Interviewer: What is the target, and where does the binder sit on it?

Designer: It is a DUF6262 family protein from Actinomycetes, possibly just one domain. The binder, an antibody Fv, covers a mostly helical site that mixes charged side chains with hydrophobic ones.

Interviewer: Here is the target sequence: MTTTPTATRTAAALNARRSGIEKMLDRIREALRQMRRERAKITVAAVARRADVSRTFLYQNPTARQLVEDAATATSGQRVRDQAE

And here is the starting design: VH: DVQLQESGPSLVKPSQTLSLTCSVTGDSELIEFGSWIRKFPGNRLEYMGYVLDDGDPGYNPSLKSRISITRDTSKNQYYLDLNSVTTEDTATYYCANRSLVYWGQGTLVTVSA VL: DIVLTQSPATLSVTPGNSVSLSCRASQSINTFLHWYQQKSHESPRLLIKAASKLQSGIPSRFSGSGSGTDFTLSINSVETEDFGMYFCQQSISLLYTFGGGTKLEIK

How should we read what follows?

Designer: Every structure and binding verdict is a prediction from a modelled interface, not a measurement. Binder residues carry HC or LC for heavy or light chain, and unprefixed residues are the target's. Numbering is sequential along each chain. Each round mutates the best design so far, called the parent sequence.

Interviewer: Does HC L52G with LC I92F/L94D reduce affinity for the target?

Designer: Yes, predicted affinity falls sharply, so the parent sequence stays. The variant cannot be placed reliably on the target. Beforehand, HC L52 and LC L94 both rest against Y59, while LC I92 only grazes P62 and R65. Removing both leucines plausibly strips the tyrosine of its hydrophobic cover.

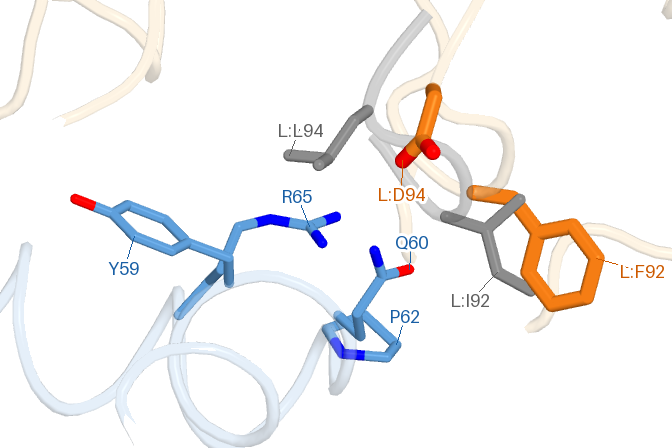
LC I92F/L94D overlaid on the earlier pose near Y59, Q60, P62 and R65, with old side chains gray, new ones orange and target residues blue. Only one of the repeated predictions is pictured each time, with dashes for its possible hydrogen bonds; the text goes by what most predictions agree on, which may be fewer bonds.

Interviewer: Good or bad for binding: HC L30T/E32W with LC I92N?

Designer: Good, by prediction, and this becomes the parent sequence. The contacts don't explain why. HC E32 lies against T43 and V44 and hydrogen-bonds to the V44 backbone, whereas the tryptophan merely brushes A72. HC T30 has no lasting contact, LC N92 stays peripheral, and HC R98 loses its bond to the R65 backbone.

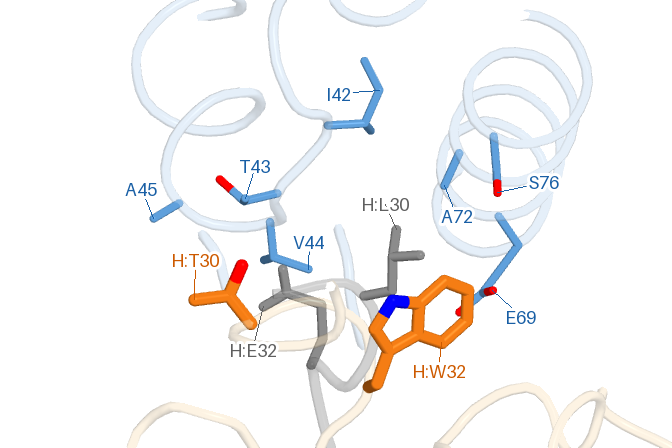
HC L30T/E32W near T43, V44, A72 and S76.

Interviewer: Is HC I31L/L52S with LC H34F likely to strengthen binding?

Designer: No, it is predicted to weaken it. HC S52 keeps touching Y59 and adds a hydrogen bond, but neighbouring HC D53 abandons R55 and Y59 for T43 and V44. That exchange may be costly. The other mutated positions hardly reach the target.

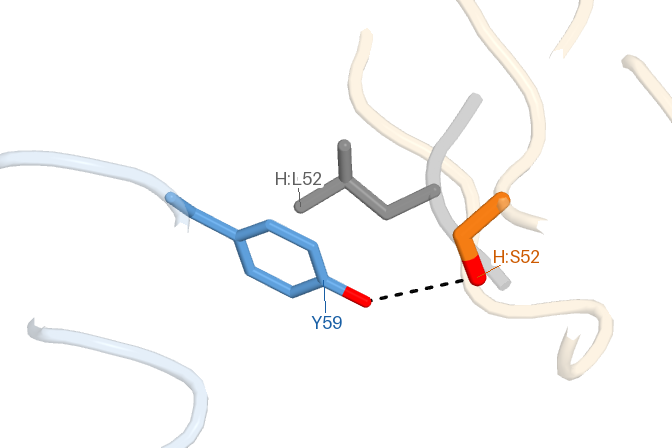
HC L52S beside Y59.

Interviewer: Tell me whether HC D53E with LC S91N/S93A binds better or worse than the parent sequence.

Designer: Neither; computed binding looks about equal, so nothing is kept. The longer HC E53 leans on V44, giving up the aspartate's salt bridge to R55 and hydrogen bond to Y59, which suggests those are replaceable. LC N91 still bonds to R65 through its backbone, and LC A93 remains marginal.

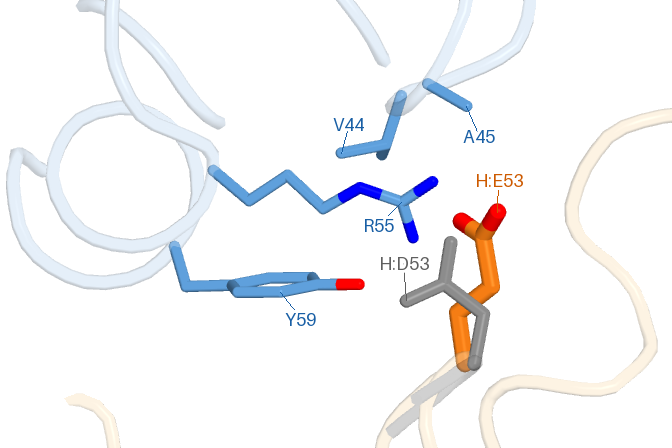
HC D53E among V44, A45, R55 and Y59.

Interviewer: Would HC D27H/L52M/R98G with LC F32L hurt how the binder sticks?

Designer: Yes, it's predicted to hurt. The salt bridges from HC D27 to R79 and from HC R98 to E69 vanish. LC L32 reaches P62 but misses T63, where the phenylalanine covers both. HC M52 still meets Y59. Any of the losses could contribute.

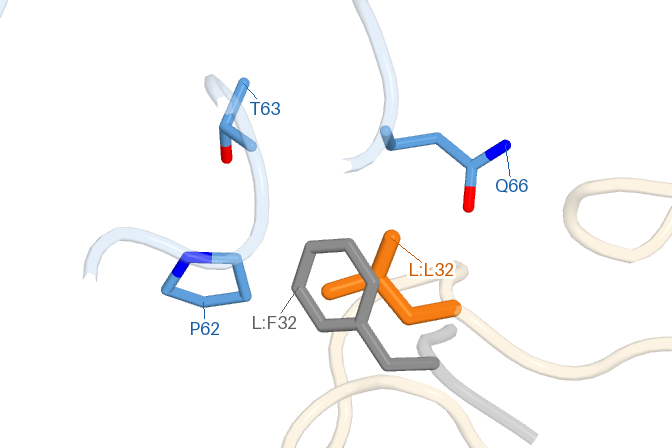
LC F32L near P62, T63 and Q66.

Interviewer: Does HC R98K with LC F32W/L94W reduce affinity?

Designer: Yes, modelled affinity decreases. HC K98 loses the bridge to E69 yet stays near the positive R65, probably keeping a repulsion without its compensation. LC W32 adds contact with Q66, but LC W94 leaves Y59 and R65 for Q60. The bridges to R79 and R55 also disappear.

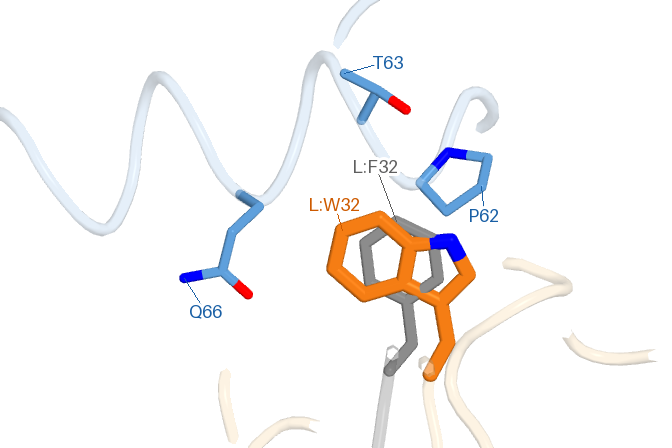
LC F32W near P62, T63 and Q66.

Interviewer: Good or bad for binding: HC I31T with LC F32N/Y96V?

Designer: Bad, according to the prediction. LC N32 loses T63, LC V96 loses a faint touch on R65, and the binder shifts, with HC R98 no longer resting on R65. New contacts from HC T31 to T43 and HC Y102 to T73 apparently don't compensate.

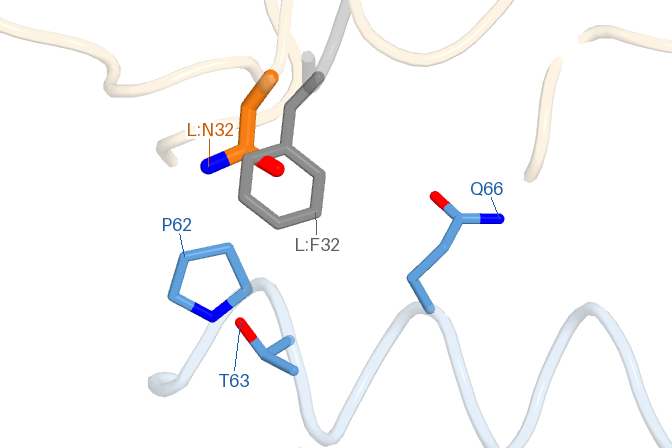
LC F32N near P62, T63 and Q66.

Interviewer: Is HC D53S/R98V with LC F32L/H34L likely to strengthen binding?

Designer: No, expected binding is far weaker, and no dependable arrangement emerges. The mutations remove the charges that pair with R55 and E69, the ring over P62 and T63, and a histidine skimming Q66. Their combined loss may be too much, but I can't single one out.

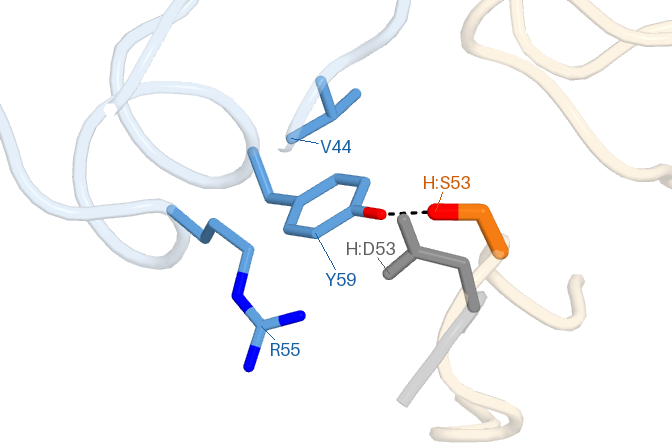
HC D53S near V44, R55 and Y59.

Interviewer: Tell me whether HC I31F with LC K49H/S91W leaves binding better or worse.

Designer: Worse, as modelled. LC K49 forms a salt bridge with D70 that the shorter, mostly neutral histidine doesn't keep. LC W91 gains contact with P62 and Q66, but the binder moves and HC D27 loses R79, so the bulk may be displacing it. HC F31 finds no stable partner.

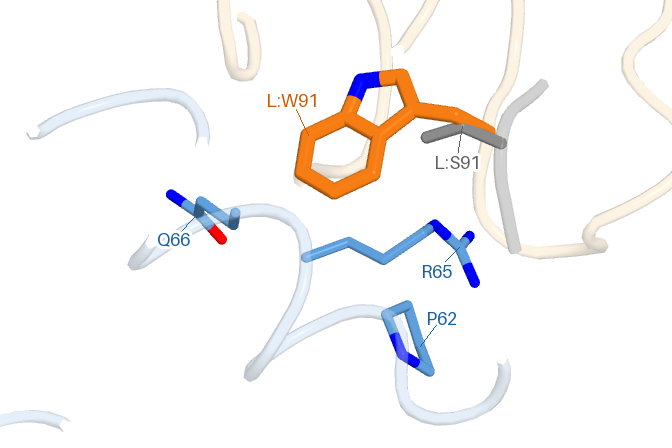
LC S91W near P62, R65 and Q66.

Interviewer: Would HC D27Q/L52F with LC F32V/K53H hurt binding?

Designer: Yes, it's predicted to hurt badly, leaving no trustworthy placement. In the parent sequence, HC D27 pairs with R79 and LC K53 with D70. Neutralizing both while reshaping the side chains against Y59, P62 and T63 probably undermines several parts of the interface at once.

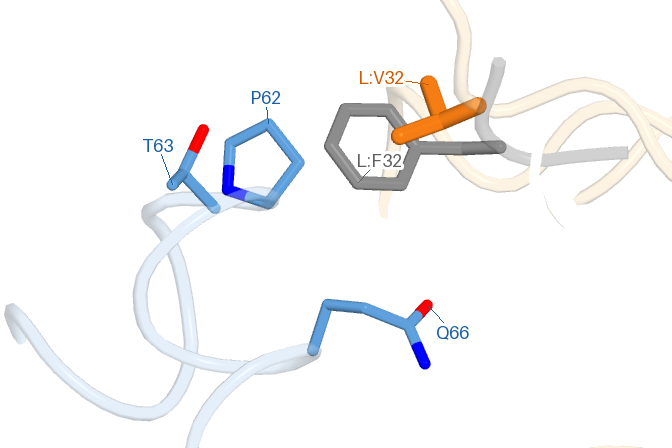
LC F32V near P62, T63 and Q66.

Interviewer: Does HC R98G/S99L with LC F32H reduce affinity?

Designer: No, predicted affinity increases, and this is the new parent sequence. HC G98 gives up the E69 bridge but removes a positive charge beside R65. HC L99 spans R65, Q66 and E69, where serine meets only E69, and LC H32 retains P62 and T63. The binder shifts, and HC W32 now lies against Y59 and R65 and hydrogen-bonds to E69. Since HC R98G also appears in a losing round, the benefit likely depends on the combination.

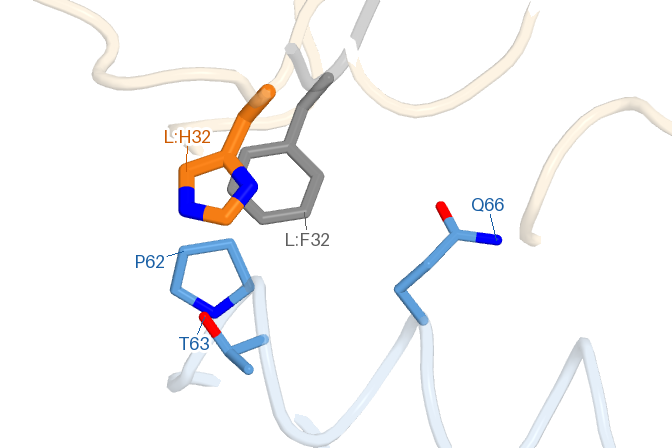
LC F32H near P62, T63 and Q66.

Interviewer: Good or bad for binding: HC D27N/L52T/N97D with LC S91L?

Designer: Bad, by prediction. HC N97 hydrogen-bonds to E69, and aspartate replaces that with negative charge facing negative charge. This is the likeliest cause, as the other mutated positions keep their contacts with S76, Y59 and R65.

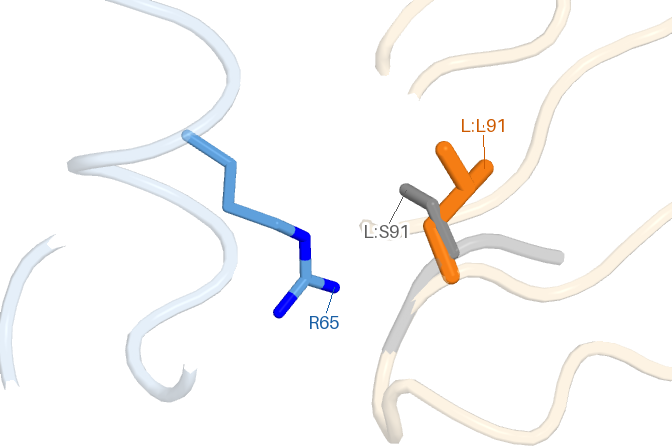
LC S91L beside R65.

Interviewer: Is HC E29S/F33I/D54I with LC Y96F likely to strengthen binding?

Designer: Yes, the prediction says so, and it becomes the parent sequence. The contacts offer little explanation. HC S29 touches K41 without the former salt bridge, and HC D53 loses its bridge to R55. HC I33 stays on Y59, HC I54 brushes it, and LC F96 still grazes R65. More hydrophobic surroundings for Y59 might help.

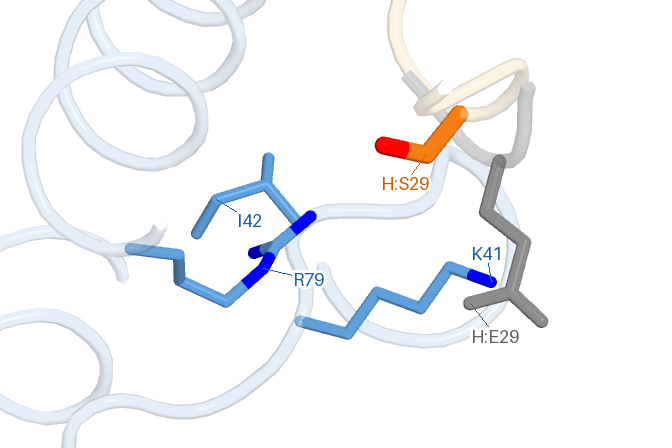
HC E29S near K41, I42 and R79.

Interviewer: Tell me whether HC N97G/Y102N with LC K49R binds better or worse.

Designer: Neither; modelled binding is about level, and the parent sequence stands. LC R49 preserves the positive charge and the bridge to D70. The HC N97 bond to E69 and HC Y102 contact with T73 go, perhaps offset by the HC L99 backbone bonding to E69 and HC I54 settling on Y59.

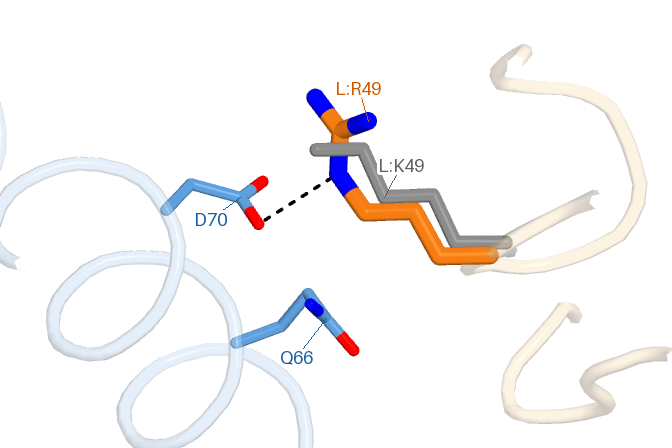
LC K49R near Q66 and D70.

Interviewer: Would HC N97T/V101Y with LC N92D hurt how it sticks?

Designer: No, no real effect is expected, and they aren't carried forward. HC Y101 adds hydrogen bonds to Q66 and D70, and LC D92 engages P62 and R65. However, HC T97 drops the bond to E69 and HC D27 loses its bridge to R79. Gains and losses seem to cancel.

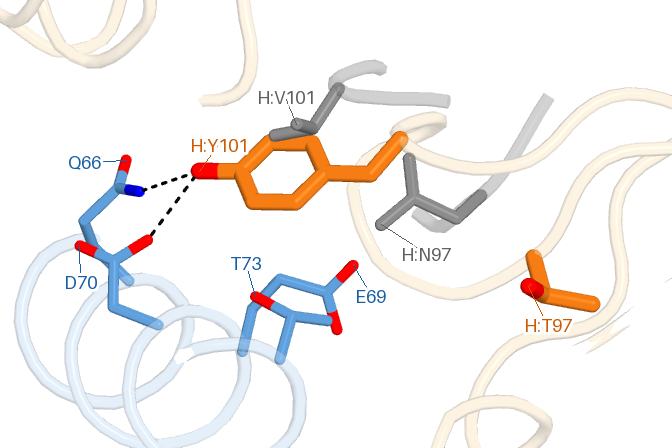
HC N97T/V101Y near Q66, E69, D70 and T73.

Interviewer: Does HC L99F/Y102A with LC S91N reduce affinity?

Designer: Yes, computed affinity decreases. HC F99 meets the same residues as leucine, HC A102 loses T73, and LC H32 slips off T63. LC S91N and the loss of HC Y102 each occur in neutral rounds, so I suspect the rigid ring fits less well, though nothing isolates it.

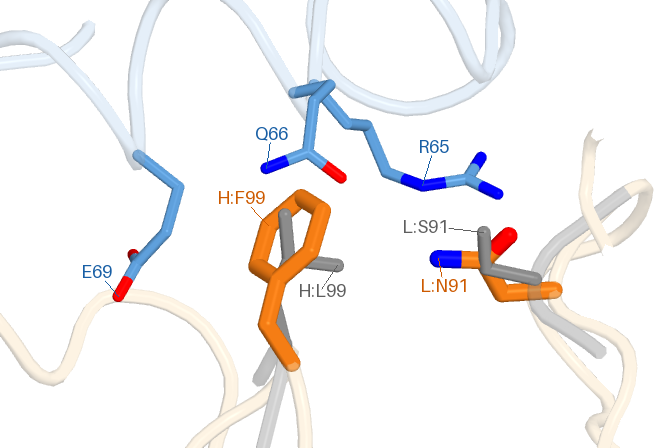
HC L99F and LC S91N near R65, Q66 and E69.

Interviewer: Good or bad for binding: LC N92L/S93D/L94I?

Designer: Neither good nor bad, as predicted, so the parent sequence stays. LC I94 keeps R65 and adds Y59, LC L92 bonds to R65 through its backbone, and LC D93 only skims it. HC D53 regains R55. These extra contacts bring no evident advantage.

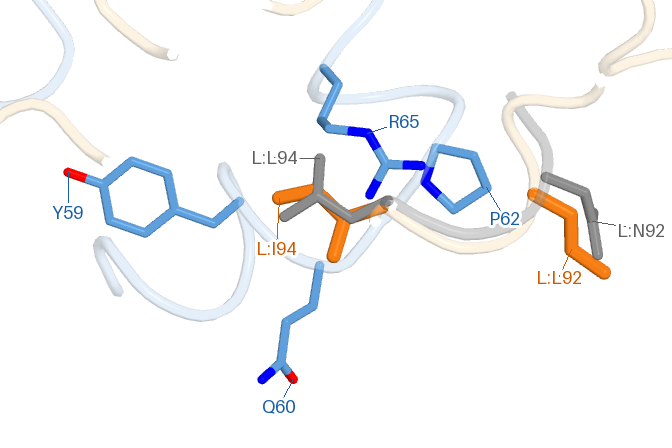
LC N92L/L94I near Y59, Q60, P62 and R65.

Interviewer: Which design comes out best overall?

Designer: The one carrying HC E29S/L30T/E32W/F33I/D54I/R98G/S99L and LC F32H/I92N/Y96F. It is predicted to bind far better than the start, with moderate confidence in its modelled interface.

Its sequence is: VH: DVQLQESGPSLVKPSQTLSLTCSVTGDSSTIWIGSWIRKFPGNRLEYMGYVLDIGDPGYNPSLKSRISITRDTSKNQYYLDLNSVTTEDTATYYCANGLLVYWGQGTLVTVSA VL: DIVLTQSPATLSVTPGNSVSLSCRASQSINTHLHWYQQKSHESPRLLIKAASKLQSGIPSRFSGSGSGTDFTLSINSVETEDFGMYFCQQSNSLLFTFGGGTKLEIK

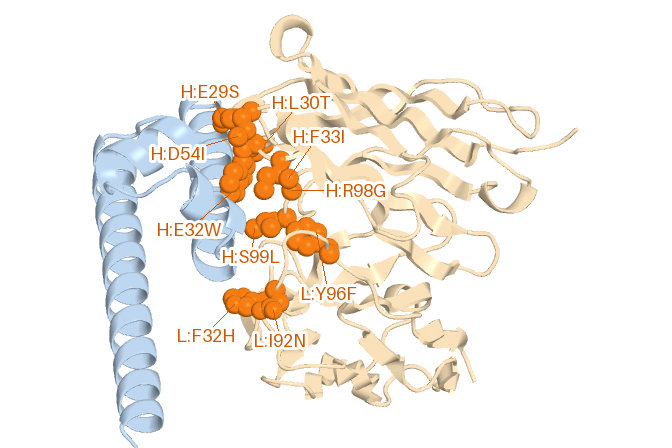
The whole final complex, with the target pale blue, the binder pale orange and side chains that differ from the start as orange spheres.

Interviewer: So what does this target want from a binder?

Designer: The mutations come in groups, so individual preferences are inferences. The predictions favor a hydrophobic centre: tryptophan at HC 32 against V44, Y59, R65 and V68, leucine at HC 99 along R65, Q66 and E69, and HC I33 and HC L52 on Y59. Every round replacing HC L52 fares worse. LC 94 suits leucine or isoleucine beside R65, and LC 32 suits a modest ring, histidine or phenylalanine, over P62 and T63.

Around that centre, they favor aspartate at HC 27 near R79, lysine or arginine at LC 49 for D70, and an uncharged residue at HC 97 beside E69. The bridges to K41 and R55 look dispensable. LC 91 bonds to R65 through its backbone, and enlarging its serine shows no benefit.

They disfavor like charges facing E69 or R65, stripping the leucines around Y59, and removing several salt bridges and packing contacts together.